The target is a DUF771 domain-containing protein from Bacillales, possibly just one domain of it. The site is mostly helical, with adjoining loops, and mixes charged and hydrophobic side chains.

Target sequence: MQHLNVNLTIPIPEDSVLISKVELKELKKQELAGVYWNMKDLEQRIRRKSEWIKENILYPTQFRKVLDSENGGFVFYPKSKGQSWSFQASRMADFLDMHFNKIF

Starting nanobody (VHH): EVQLVESGGGLVQPGGSLTLSCAASGFASNDRNEAWYRQAPGKKRELVAFILTDGFTNYMDSVKGRFTISRDNAKNSVYLQMNSLRAEDTAVYYCAALDKLTMELSWGQGTLVTVSS

Computed backbone of the complex, before any changes:
């Protein structure tokens, strides 16, 4: 049996790196670790205004029951003037990925 | 091809317990969001419990303290332990999973839980 060994050098551009798909996924996952969003951050992520987000995601009872930090969730719902919305970014992103189609 | 198969439903008396199982196949990875929904006759499907990719869980108010969602990645399965069952828990229970690699949402065919004396 014969075989041919081939030695190749494939240059990687200086502005690029090789990473596995697993490593890329982990880097994207780490992007949100420890991050908390305010309402403006959430607006930018979803590309919807706060009124739409409140009406379709935050205030519907089916979602509020599981999102509100007072019910064990990861969203702080303001209760008085001067309080601000706060969202745990990684969990909010995960939740939206799965349940976003339920809003429409 | 992704498949979710529920099992463990049946008839149980009030105060009893059931364990629902959802066996998954065909997913590209173990990186999944999973949830249990239920639909009672004549009612809208409602979210019962969910488990996020990092293992975070939460539940609708009416089942907190009675139901527990868990995931076994080695068996590609998600479970719903239902304790202290009540007549209002009667419904068809569906598992759902989102594959975070493909962003595709899949549903099982459902398993009936009947709580009756």
């Amino acid at each position: 049996m014969q075989h041919l060994n081939v030695n190749l050098t494939i240059p990687i551009p200086e502005d690029s790196v090789l990473i596995s798909k697993v490593e890329l996924k982990e880097l994207k996952k780490q992007e949100l670790a420890g991050v908390y969003w305010n309402m403006k951050d959430l607006e930018q992520r979803i590309r919807r205004k706060s009124e739409w987000i409140k009406e379709n995601i935050l205030y519907p009872t089916q979602f509020r029951k599981v999102l509100d930090s007072e019910n064990g969730g990861f969203v702080f719902y303001p209760k008085s003037k001067g309080q601000s919305w706060s969202f745990q970014a990684s969990r909010m992103a995960d939740f939206l990925d799965m349940h976003f189609n339920k809003i429409f | 091809e992704v498949q979710l198969v529920e099992s463990g439903g049946g008839l149980v008396q009030p105060g009893g317990s059931l364990t629902l199982s959802c066996a998954a196949s065909g997913f590209a990875s173990n990186d999944r969001n999973e949830a249990w929904y239920r639909q009672a006759p004549g009612k809208k499907r409602e979210l019962v419990a969910f488990i996020l990719t990092d293992g975070f869980t939460n539940y609708m108010d009416s089942v907190k303290g009675r139901f527990t969602i868990s995931r076994d990645n080695a068996k590609n399965s998600v479970y719903l332990q239902m304790n202290s069952l009540r007549a209002e828990d009667t419904a068809v229970y569906y598992c759902a999973a989102l594959d975070k690699l493909t962003m595709e949402l899949s549903w099982g065919q459902g398993t009936l839980v009947t709580v009756s004396s």

All structures and binding changes here are computed, and none has been checked by experiment. Numbering is sequential along each chain, not an antibody scheme. Each design modifies the template, meaning the best design so far.

## Design 1: F50G/L98F

In CDR2, F50 rests on target V66, F74 and F95, while L98 in CDR3 touches target D97 and M98. Here is the call for the pair: predicted binding is sharply down. No reliable pose emerges. Glycine may leave a hydrophobic gap, but either substitution could be responsible.

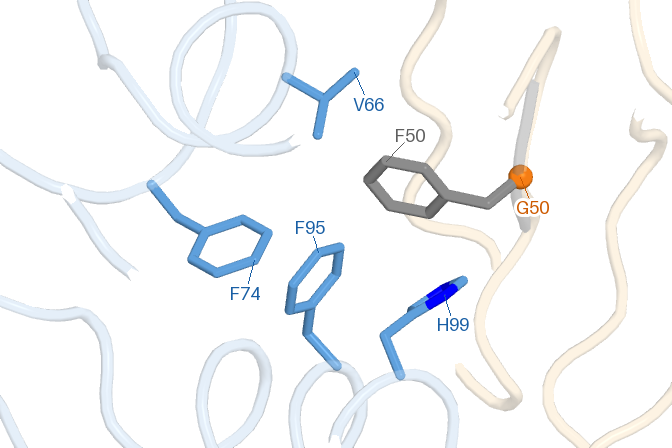
F50G overlaid on the earlier pose, with the old side chain gray, the new one orange and target V66, F74, F95 and H99 blue. Only one of the repeated predictions is pictured each time, with dashes for its possible hydrogen bonds; the text counts only contacts that most of the models share.

## Design 2: L52N

L52 in CDR2 lies against target R91 and D94. L52N probably impairs binding severely, according to the prediction. The binder cannot be placed with confidence. Leucine likely suits the carbon portions of those charged side chains better than a polar amide does.

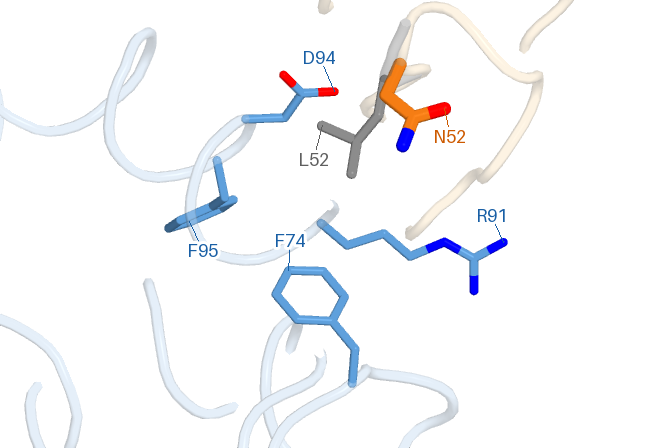
L52N on the earlier pose, near target F74, R91, D94 and F95.

## Design 3: F50R

Arginine replaces the ring touching target V66, F74 and F95. The variant's predicted affinity decreases greatly. Its docking is uncertain, plausibly because burying a charge in this oily patch is costly.

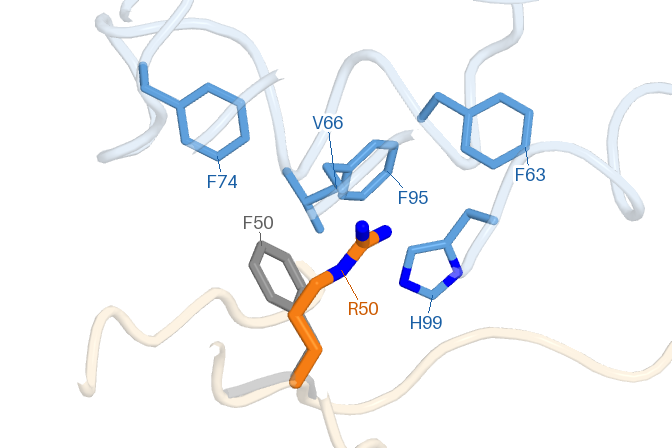
F50R on the earlier pose, near target V66, F74 and F95.

## Design 4: D31W

D31 in CDR1 forms a salt bridge with target K25. The computed call for D31W is that binding is up, making this the template. Tryptophan lies against target K25, K28 and K29, whose long carbon stems likely suit a broad ring. Binder L101 also gains contact with target L24 and K25, plus a backbone hydrogen bond to K28.

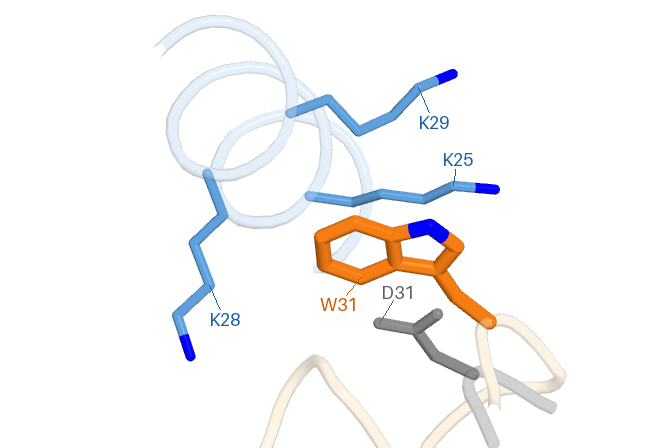
D31W with target K25, K28 and K29.

## Design 5: F56T

F56 in CDR2 covers target G73, F74 and R91. F56T is expected to impair binding badly. No dependable pose results, and threonine is presumably too small to span both the loop and the arginine.

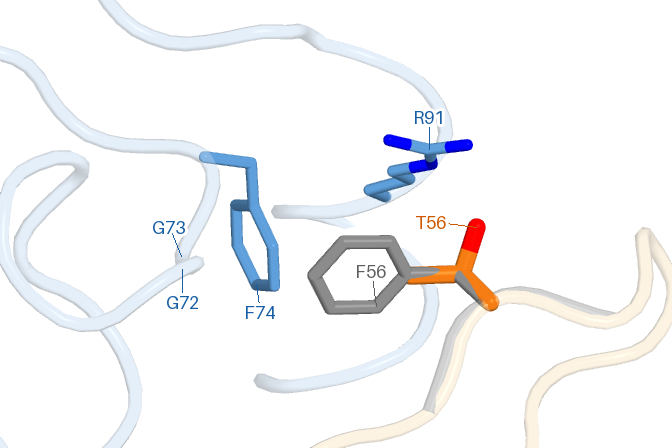
F56T on the earlier pose, near target G72, G73, F74 and R91.

## Design 6: N33V/F50I

N33 in CDR1 touches target D94 and hydrogen-bonds to its backbone, while F50 sits on target V66, F74 and F95. The variant's modelled affinity increases, and both substitutions join the template.

V33 meets target D94 and M98, whereas I50 only grazes F95, M98 and H99. Binder L52 and F56 pick up target F74 and G72, respectively. Valine against methionine may repay the lost hydrogen bond, though neither substitution is tested alone.

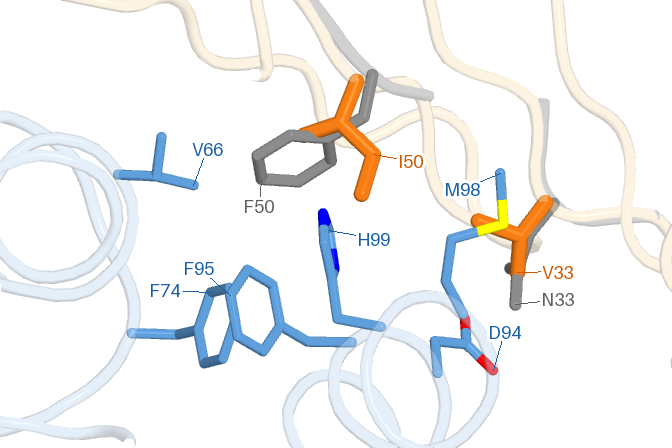
N33V/F50I with target V66, F74, D94, F95, M98 and H99.

## Design 7: V33W/L52Q

V33 touches target D94 and M98, and L52 touches target F74, R91 and D94. The call here: predicted binding is far down. There is no trustworthy pose. Glutamine may repeat the polarity problem of L52N, and tryptophan may add crowding.

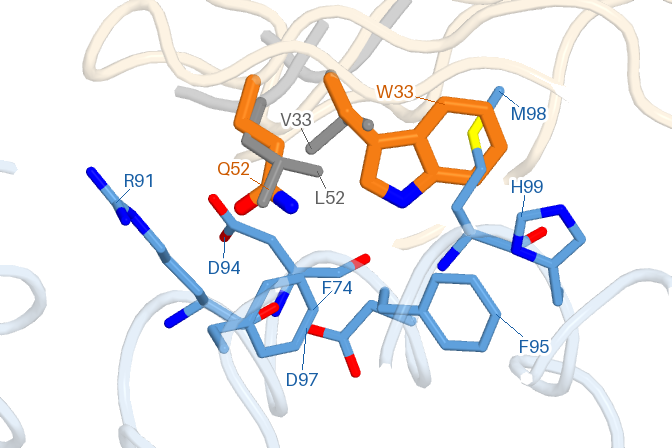
V33W/L52Q on the earlier pose, near target F74, R91, D94 and M98.

## Design 8: W31L/M103F

W31 spans target K25, K28 and K29, and M103 in CDR3 touches target D97. The pair probably impairs binding, as modelled. L31 reaches only K29, while F103 keeps the D97 contact. Binder L101 loses target L24 and its hydrogen bond to K28, and binder F56 loses target G72. Reduced lysine coverage is a plausible cause, although M103F may contribute.

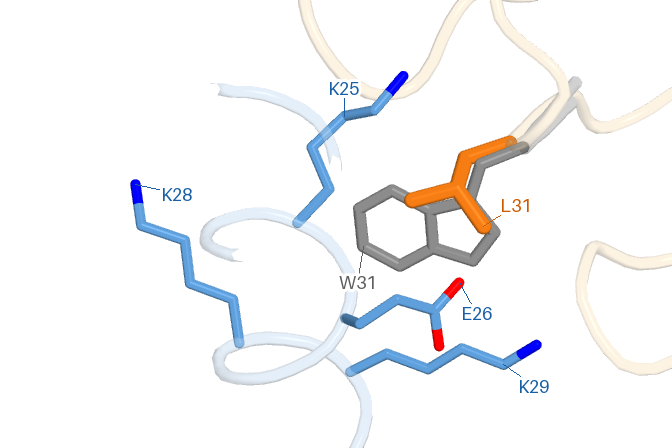
W31L with target K25, E26, K28 and K29.

## Design 9: V33Y/L98I

V33 sits against target D94 and M98, and L98 against target D97 and M98. The variant's computed affinity decreases. Y33 keeps valine's partners and adds target F95 and H99, hydrogen-bonding to the latter. I98 keeps leucine's partners, and binder I50 gains target V66. These contacts do not explain the decline.

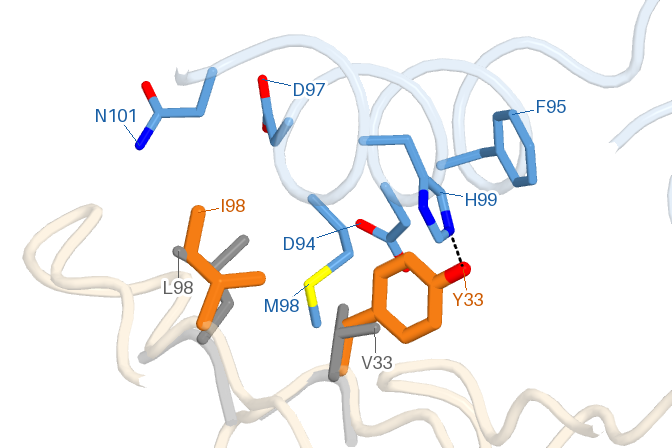
V33Y/L98I with target D94, F95, D97, M98 and H99.

## Design 10: D54E/M103N

D54 in CDR2 forms a salt bridge with target R91, and M103 leans on target D97. The prediction for this pair: binding is steeply down. No clear pose is found. Glutamate may be too long for the bridge, or asparagine may pack less well than methionine.

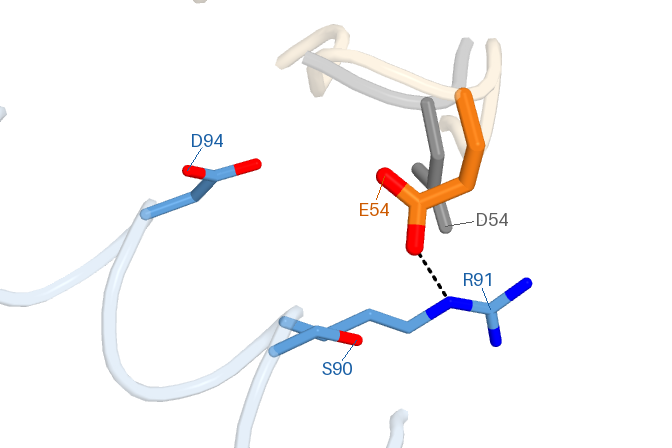
D54E with target S90, R91 and D94.

## Design 11: W31D/T53S

W31 covers target K25, K28 and K29, while T53 in CDR2 nestles against target D94, hydrogen-bonding through both side chain and backbone. W31D/T53S is predicted to impair binding.

D31 pairs with target K29 but sits near the like-charged E26. S53 keeps the hydrogen bonds but, lacking a methyl group, loses the packing. Binder L101 again loses target L24 and the K28 hydrogen bond, suggesting that tryptophan helps seat CDR3.

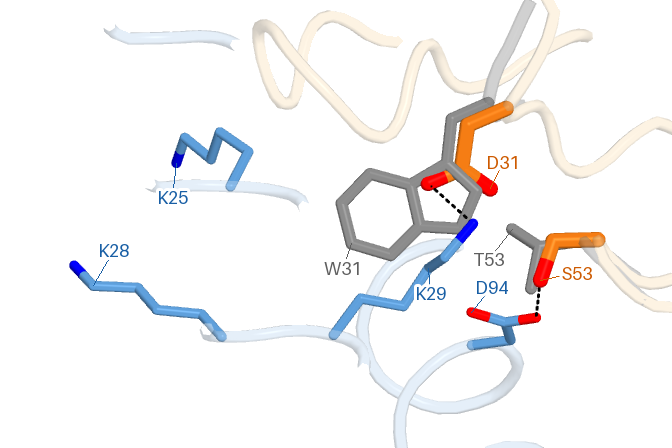
W31D/T53S with target K25, K28, K29 and D94.

## Design 12: T53K/L101K

T53 hydrogen-bonds to target D94, and L101 in CDR3 lies on target K21, L24 and K25. The variant's expected affinity falls greatly. Its placement is unresolved. K101 may be repelled by the target's lysines, and K53 lacks the hydroxyl that engages D94.

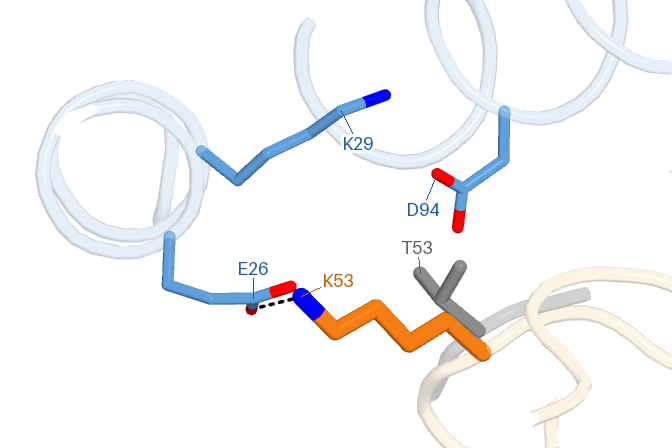
T53K with target E26, K29 and D94.

## Design 13: D54Q

A neutral amide replaces the acid paired with target R91. Here is the call for D54Q: modelled binding is far down. No convincing pose remains. Losing the salt bridge is a likely cause, though extra length, shared with D54E, may also matter.

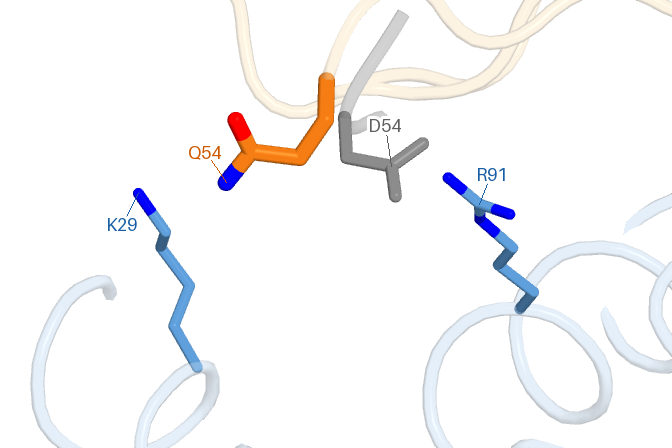
D54Q on the earlier pose, near target K29 and R91.

## Design 14: L52V/L101V

L52 touches target F74, R91 and D94. L101 touches target K21, L24 and K25, and its backbone hydrogen-bonds to K28. The pair is predicted to impair binding greatly. V52 retains only D94, and V101 only K25. Reach seems to matter as well as hydrophobicity, at one position or both.

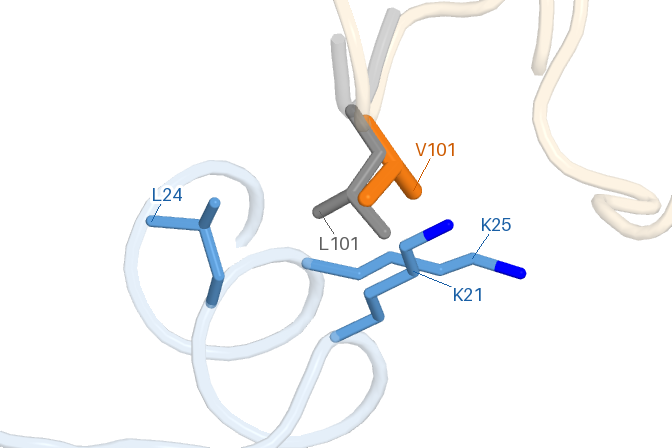
L101V with target K21, L24 and K25.

## Design 15: A35M/N58L

A35 in CDR1 just brushes target M98. N58 in CDR2 hydrogen-bonds to the target backbone at V66 and N71. The variant's predicted affinity is roughly maintained, and the template stays.

M35 contacts target M98 and I103, and L58 contacts target V66 and F74. Binder Y37 gains target I103, and binder L47 trades target H99 for F104. The new packing may be offset by lost hydrogen bonds from binder positions 58 and 101.

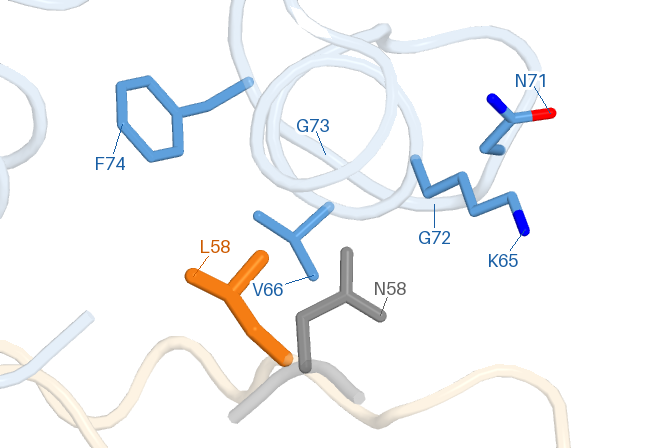
N58L with target K65, V66, N71 and F74.

## Design 16: I50F/N58H

I50 skims target F95, M98 and H99, while N58 bonds to the target backbone at V66 and N71. The computed call: binding is up, and both substitutions are kept.

The restored F50 meets target V66, M98 and F104, and H58 lies against target K65 and V66. In the binder framework, Y37 touches target I103 and hydrogen-bonds to its backbone, while L47 moves from target H99 to F104. Those framework contacts also appear in design 15 without a net gain, so the two rings may supply the difference.

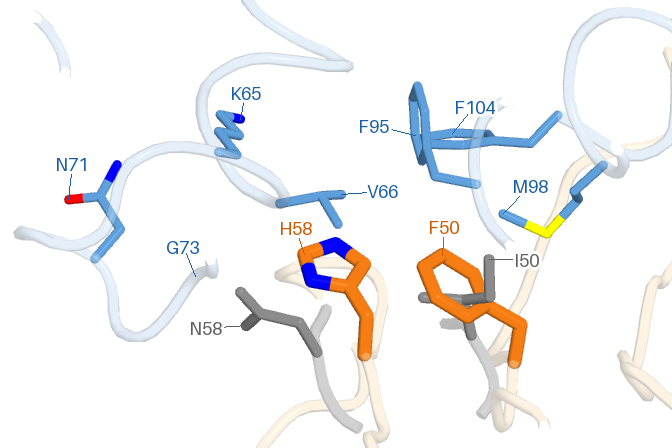
I50F/N58H with target K65, V66, N71, M98 and F104.

## What the predictions favor

The best design is D31W/N33V/N58H, with position 50 back to phenylalanine. It has a confidently modelled interface and is predicted to bind far better than the start.

Final sequence: EVQLVESGGGLVQPGGSLTLSCAASGFASNWRVEAWYRQAPGKKRELVAFILTDGFTHYMDSVKGRFTISRDNAKNSVYLQMNSLRAEDTAVYYCAALDKLTMELSWGQGTLVTVSS

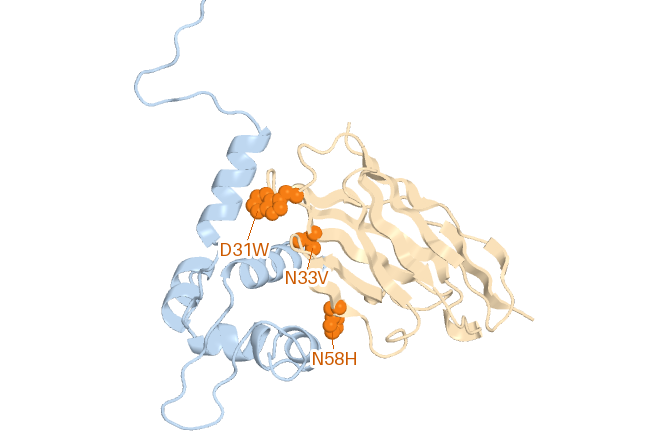
The final complex, with the target pale blue, the binder pale orange and side chains that differ from the start as orange spheres.

The predictions favor an interface anchored by CDR2: L52 and F56 against target F74 and R91, T53 bonded to target D94, and the short acid D54 paired with R91. Binder position 50 wants a sizeable hydrophobe, and does best here as phenylalanine alongside H58. On the target's lysine-rich helix, the favored binder residues are a broad aromatic at 31 and leucine at 101. A compact valine at 33 appears to suit target M98.

Avoid charge at binder position 50, polar replacements at 52 or 56, and a neutral amide at 54. Glycine at 50, large aromatics at 33, valine at 52, glutamate at 54, and valine or lysine at 101 also look unfavorable, though each is tested only as part of a pair.